Interviewer: What is the target, and where does the binder sit?

Designer: It is an archaeal RelE/StbE replicon stabilization toxin. The binder, a nanobody, is modelled against a surface where strands, helices and loops meet. All structures and binding effects here are computed predictions, not laboratory measurements.

Interviewer: The target sequence is: MTFKVLLDEEAYKNLKKLDHSVNLYIRSWLRKNLEGCEDPRIHGKELKGQYAGIWRYRVGDYRVCAQIRESESVILVVAIRHRSKAYGK

The starting nanobody is: QVQLQESGGGLVQPGGSLRLSCAASGFDFDAFGMSWVRQAPGEGREWVSTIYAILESKYYADSVKGRFTIARDNVKNTLYLLMDSLKSDDTAVYYCARQSWGSIRFAYWGQGTQVTVSS

Here is the predicted structure of the unmutated complex.
């Protein structure tokens, strides 16, 4: 069983705002590490507290946050943020 | 308003080829996954192929693998299905469908184009 990467509207907007080279780098990382993978948890870390159930992936200076939807075999990306903004800044 | 208009269907002999097109308007085409779904007479709808947004990974039903190719042109806002080695079992109305945000479920459908494979 392999997972498919989808973006919600907010994550899509995050990605589209990024400089072209950063955008391509993040897409390449997602394609290599998450698209078609059997276990998306290997590449990331589950957040705690109010964000429990959200998985965070480190992609260069950016953080990709996603929900893993097992029943649909979907990794839903919900945010793409620079690491400096990911901690309430 | 979201609009999806299929074209390119027709009558073809077994072993022949067709290219279906789906012209899309009213939304940011590159933001959404797109699919082809077909319905044969007296049958339910059968998923044929999907090309996802952003990463553009492609998936096919087993019944069409190696014979059909899905593609998208984000400049022309057009989805394609290249159908080769057509069989009588491929006879159906073919629908273009757009996914919902963050979902593999389809939110919008075209009106369909008829493909008939007959000797």
């Amino acid at each position: 069983m392999t997972f498919k990467v989808l973006l919600d509207e907010e994550a899509y907007k995050n990605l589209k705002k990024l400089d072209h080279s950063v955008n391509l780098y993040i897409r390449s990382w997602l394609r290599k590490n998450l698209e078609g993978c059997e276990d998306p948890r290997i590449h990331g870390k589950e957040l705690k507290g109010q964000y429990a159930g959200i998985w965070r992936y480190r992609v260069g200076d950016y953080r990709v946050c996603a929900q893993i939807r097992e029943s649909e075999s979907v990794i839903l990306v919900v945010a793409i943020r620079h690491r400096s903004k990911a901690y309430g800044k | 308003q979201v609009q999806l208009q299929e074209s390119g269907g027709g009558l073809v002999q077994p072993g022949g080829s067709l290219r279906l097109s789906c012209a899309a308007s009213g939304f940011d085409f590159d933001a959404f996954g797109m699919s082809w779904v077909r319905q044969a007479p007296g049958e339910g709808r059968e998923w044929v192929s999907t090309i996802y947004a952003i990463l553009e990974s492609k998936y096919y039903a087993d019944s069409v693998k190696g014979r059909f190719t899905i593609a998208r042109d984000n400049v022309k806002n057009t989805l394609y299905l290249l159908m080769d080695s057509l069989k009588s079992d491929d006879t159906a109305v073919y629908y273009c469908a757009r996914q919902s945000w963050g979902s593999i479920r389809f939110a919008y459908w075209g009106q369909g184009t008829q493909v008939t494979v007959s000797s």

Numbering runs sequentially along each chain, with no antibody scheme, and the reference is the best design so far. Would the mutation D30W be expected to raise or lower binding?

Designer: Lower it, most likely. Binder D30, in CDR1, hydrogen-bonds to target Y12. Tryptophan removes that carboxylate, and the variant has no reliable placement. The start remains the reference.

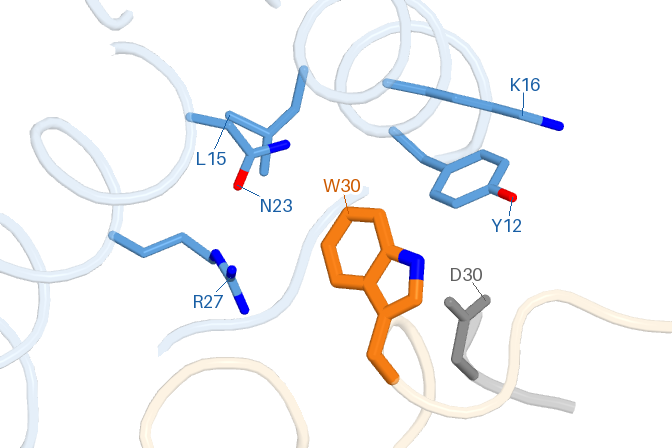
D30W near target Y12 and R27, with the old side chain gray, the new one orange and target residues blue. Only one of the repeated predictions is pictured each time, with dashes for its possible hydrogen bonds; a bond that most other predictions lack is treated as absent in the text.

Interviewer: With I54V and S100A, is binding tightened or loosened?

Designer: Tightened, by prediction, and both carry forward. In CDR2, I54 rests against target L7, Y12, L15 and R27. The smaller valine loses L15, keeps the others and gains a backbone hydrogen bond to R27, perhaps by letting the loop settle closer. Position 100, in CDR3, makes no lasting contact either way, but neither mutation can be credited alone.

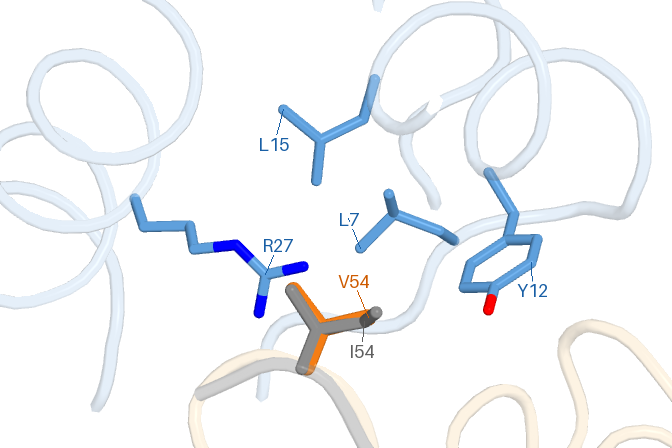
I54V beside target L7, Y12, L15 and R27.

Interviewer: Following S57T, how does the binder compare with the reference?

Designer: It is predicted to bind comparably. Both side chains offer a hydroxyl from CDR2, and both touch and hydrogen-bond to target E35. Serine stays.

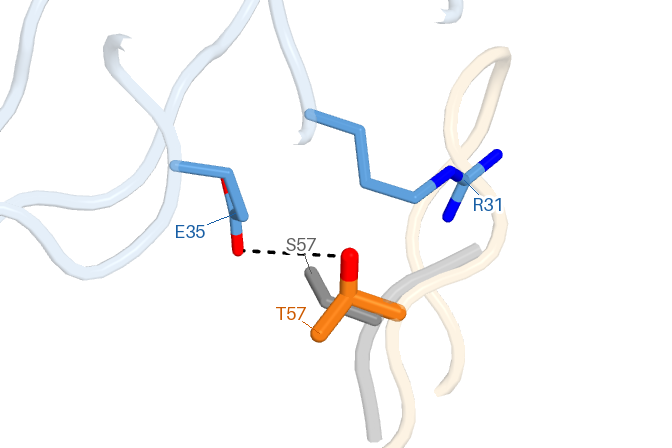
S57T beside target R31 and E35.

Interviewer: Take A31L. My colleague expects poorer binding; what is your opinion?

Designer: The prediction agrees, by a wide margin. A31, in CDR1, lies against target Y12, while the leucine variant finds no dependable fit. The space probably suits only a small side chain.

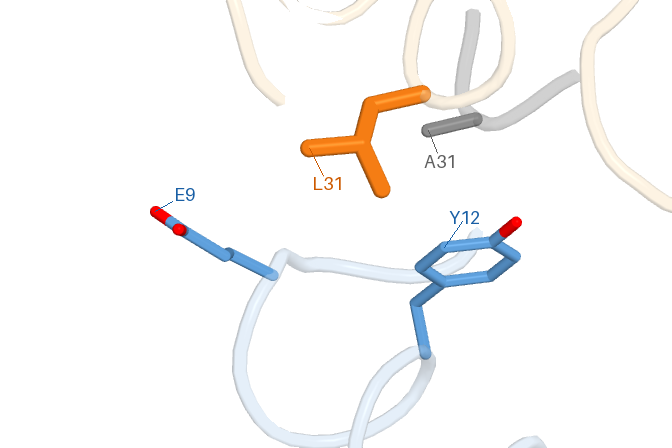
A31L beside target E9 and Y12.

Interviewer: Is complex formation favoured or disfavoured by S57E?

Designer: Strongly disfavoured in the model, with no clear binding arrangement. A hydroxyl that bonds to target E35 becomes a carboxylate, and the two negative charges plausibly repel.

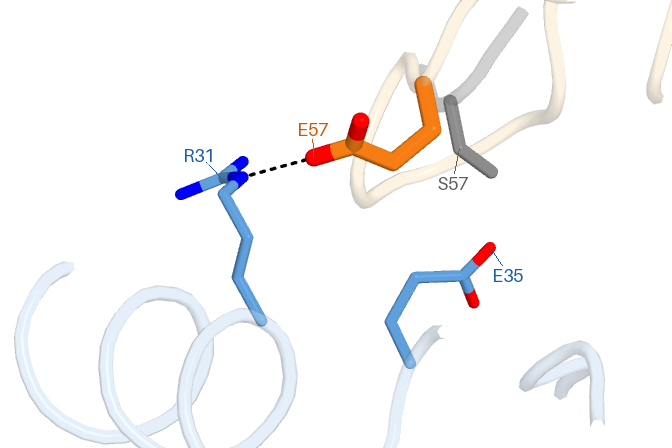
S57E beside target R31 and E35.

Interviewer: Would V54M with W101F raise or lower binding?

Designer: Lower it sharply, the prediction says. V54 fits against target L7, Y12 and R27, while W101, in CDR3, covers target D8, E9 and Y12. The variant cannot be placed reliably. Methionine may be too long or phenylalanine too small; this pair cannot tell us which.

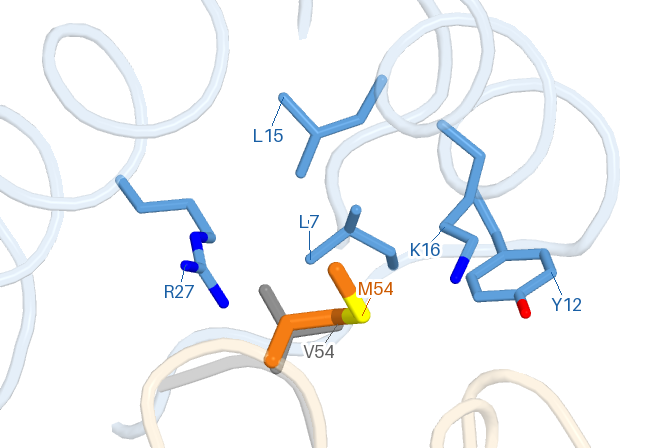
V54M among target L7, Y12, L15 and R27.

Interviewer: Does G102Y tighten or loosen binding?

Designer: It loosens it greatly, as modelled. G102, in CDR3, only grazes target L6, L7, D8, R69 and L76, and with tyrosine no convincing complex emerges. What looks like a gap to fill may have no room for a ring, or the loop may need glycine's flexibility.

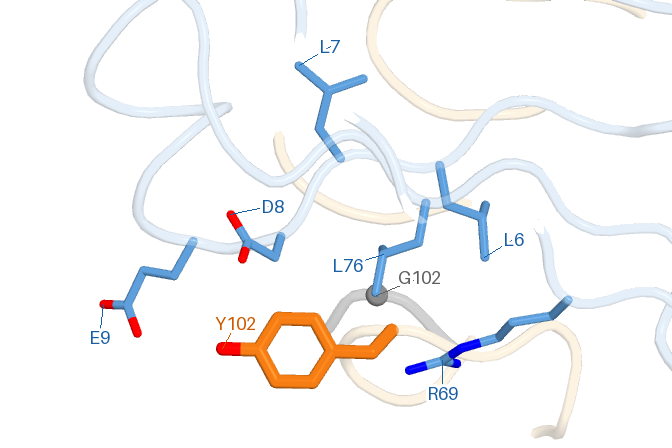
G102Y near target L6, L7, D8, R69 and L76.

Interviewer: How does L55R compare with the reference?

Designer: Its predicted binding is far worse. L55, in CDR2, nestles among target V5, R27, L30 and E35. Arginine leaves the docking uncertain, probably because it brings positive charge into a partly greasy spot beside the target's R27.

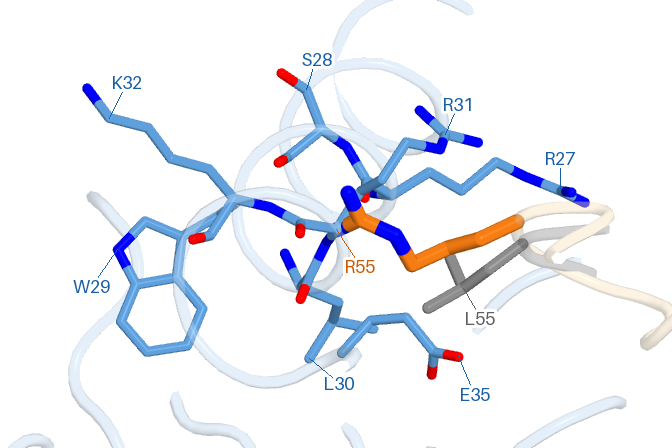
L55R laid onto the earlier design's pose, near target R27, L30, R31 and E35.

Interviewer: Consider D28F with W101K. Is it weaker, as my colleague thinks, or not?

Designer: Much weaker, by prediction, with no settled placement. Phenylalanine cannot make the hydrogen bond from D28, in CDR1, to target Y12. Lysine might seem suited to the acidic target D8 and E9, but it lacks tryptophan's broad face. Either loss could be responsible.

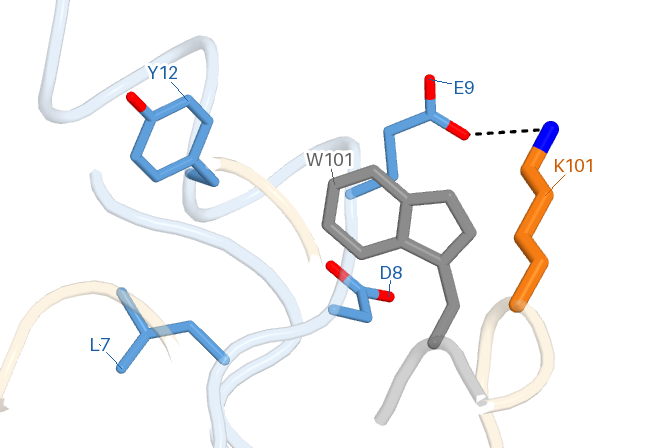
W101K beside target D8, E9 and Y12.

Interviewer: On the reference carrying V54 and A100, is complex formation favoured or disfavoured by D30W?

Designer: Favoured, in the model, and this becomes the reference. The hydrogen bond to target Y12 gives way to packing against Y12 and R27, both good partners for an aromatic ring. The same mutation hurt the starting design, so I54V, S100A or both apparently change how the ring is accommodated.

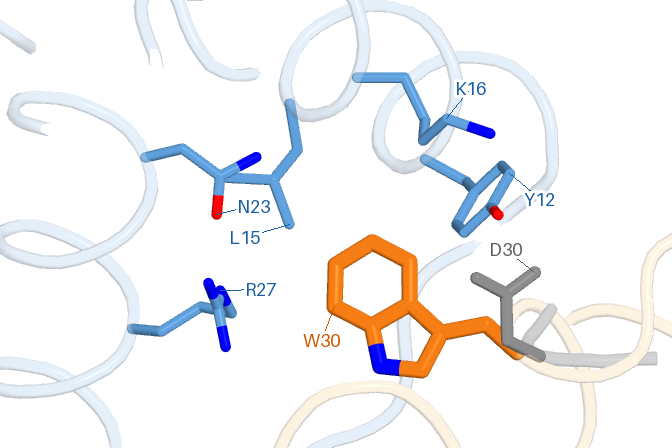
D30W near target Y12, K16 and R27.

Interviewer: With W30 in place, would S57T raise or lower binding?

Designer: It is expected to lower it greatly. Yet threonine still touches and hydrogen-bonds to target E35, just as serine does. The contacts do not explain why a previously neutral mutation now costs so much.

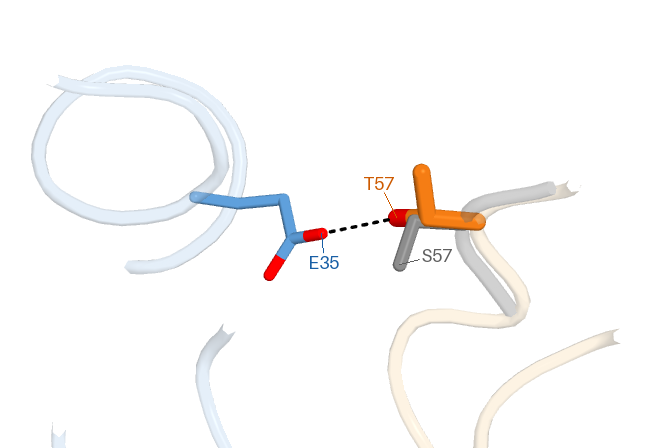
S57T beside target E35.

Interviewer: With A53D, is binding tightened or loosened?

Designer: Greatly loosened, going by the prediction. A53, in CDR2, has no persistent target contact, and the variant has no trustworthy placement, so contacts offer no explanation. A charge here might disturb the loop carrying binder Y52, V54 and L55.

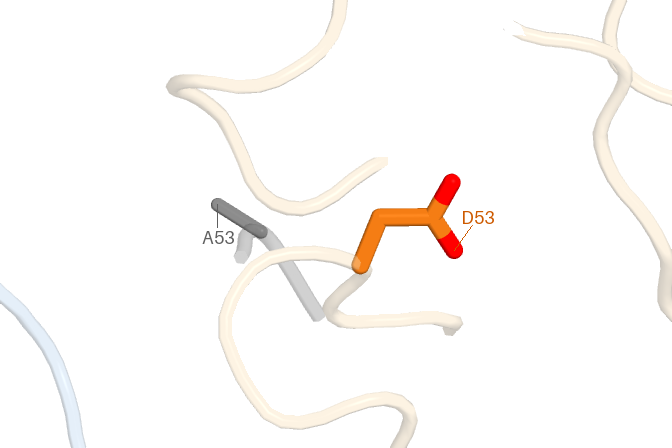
A53D laid onto the earlier design's pose, with no target residue close enough to draw.

Interviewer: Following W30S and W101K, how does the binder compare?

Designer: It is computed to bind far worse than the reference, and its position becomes uncertain. Both rings lie against target Y12, with W30 also reaching R27 and W101 reaching D8 and E9. Lost aromatic packing is a likely cause, though each mutation's share is unknown.

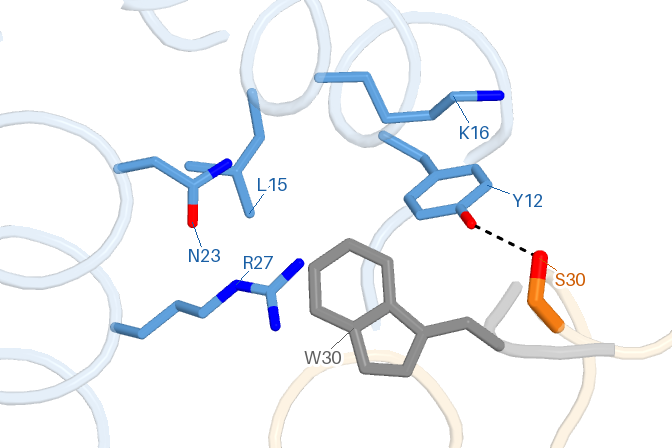
W30S near target Y12, K16 and R27.

Interviewer: And W101F alone? My colleague suspects weaker binding; do you agree?

Designer: Yes, predicted binding falls steeply, and no well-defined complex remains. This variant isolates position 101, where being aromatic is not enough. Spanning target D8, E9 and Y12 seems to take tryptophan's larger double ring.

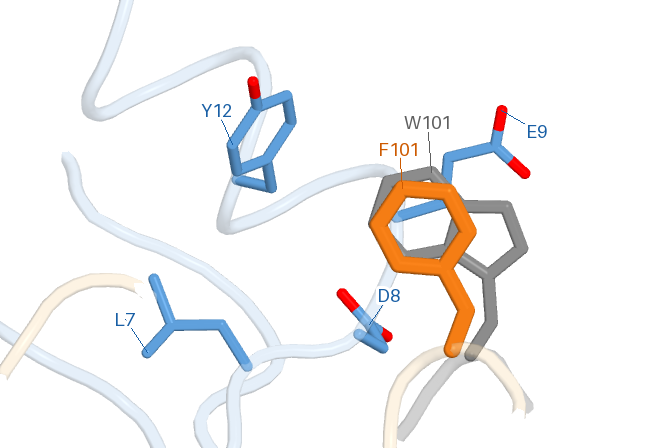
W101F beside target D8, E9 and Y12.

Interviewer: Do Y59I and W101N together favour or disfavour complex formation?

Designer: They heavily disfavour it in the model. Y59, in CDR2, leans on target K4 and hydrogen-bonds to E35, and isoleucine has neither its ring nor its hydroxyl. Asparagine gives up most of the surface W101 lays over target D8, E9 and Y12. No reliable fit appears, and the two effects cannot be separated.

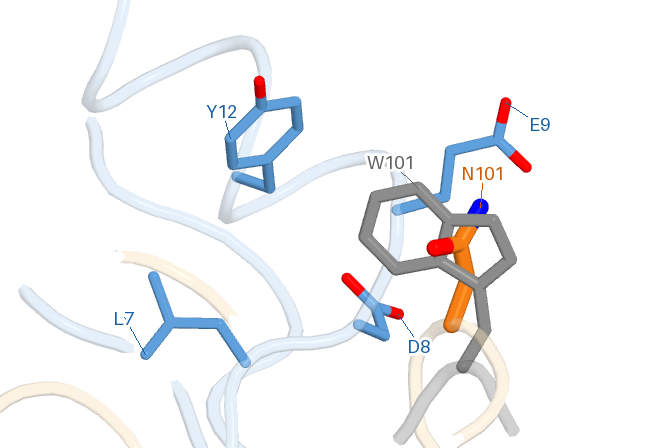
W101N beside target D8, E9 and Y12.

Interviewer: Would D28K with Y52R raise or lower binding?

Designer: Lower it a great deal, by prediction, leaving the docking unresolved. In this reference, D28 touches and hydrogen-bonds to target Y12 and forms a salt bridge with K16. Y52, in CDR2, rests on target K4 and L6. Each mutation puts positive charge near a target lysine, so repulsion may add to the lost contacts.

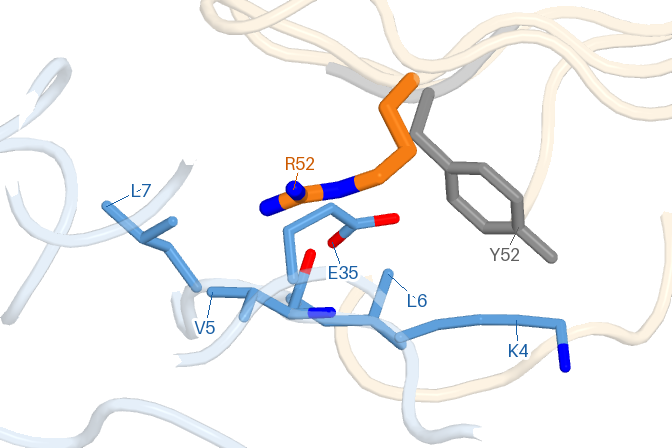
Y52R laid onto the earlier design's pose, near target K4, L6 and E35.

Interviewer: With W30Y, is binding tightened or loosened?

Designer: Tightened, as modelled, and tyrosine is kept. It stays against target Y12 but gives up tryptophan's contact with R27. The smaller ring may fit more easily, though the contacts alone do not account for the gain.

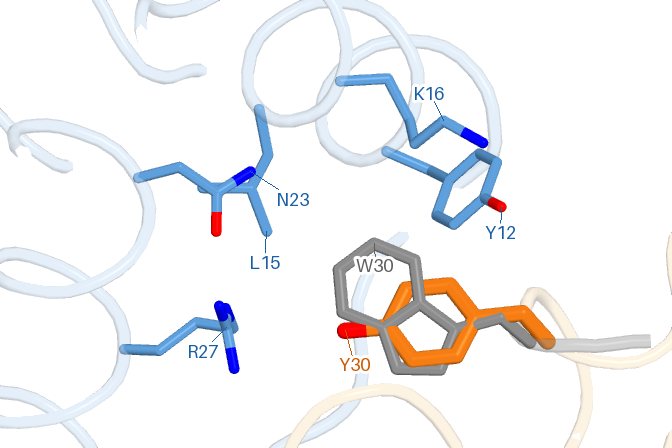
W30Y near target Y12, K16 and R27.

Interviewer: Which design is best overall?

Designer: The one carrying D30Y, I54V and S100A. It is predicted to bind far better than the start, with a confidently modelled interface. Its sequence is: QVQLQESGGGLVQPGGSLRLSCAASGFDFYAFGMSWVRQAPGEGREWVSTIYAVLESKYYADSVKGRFTIARDNVKNTLYLLMDSLKSDDTAVYYCARQAWGSIRFAYWGQGTQVTVSS

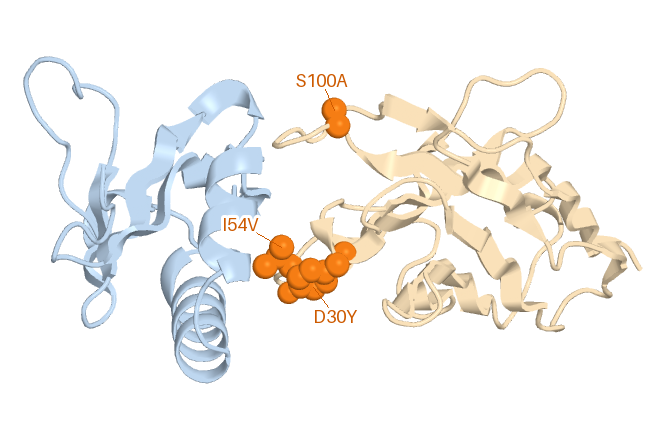
The whole final complex, target pale blue and binder pale orange, with side chains that differ from the start as orange spheres.

Interviewer: What does this target want from a binder?

Designer: The predictions favour surrounding target Y12 with binder D28, a ring at 30, a small A31, a compact V54 and tryptophan at 101. Tyrosine does best at 30, but a ring helps there only in designs already carrying V54 and A100. Elsewhere, they favour Y52 against target K4 and L6, hydrophobic L55 beside target V5 and L30, and hydroxyls on S57 and Y59 for target E35.

They argue against bulk at binder positions 31 and 102, acids at 53 and 57, arginine at 55 and a smaller ring at 101. Positive charges at 28 and 52 fare badly together. Even threonine at 57 is risky, since its predicted effect depends on the rest of the binder.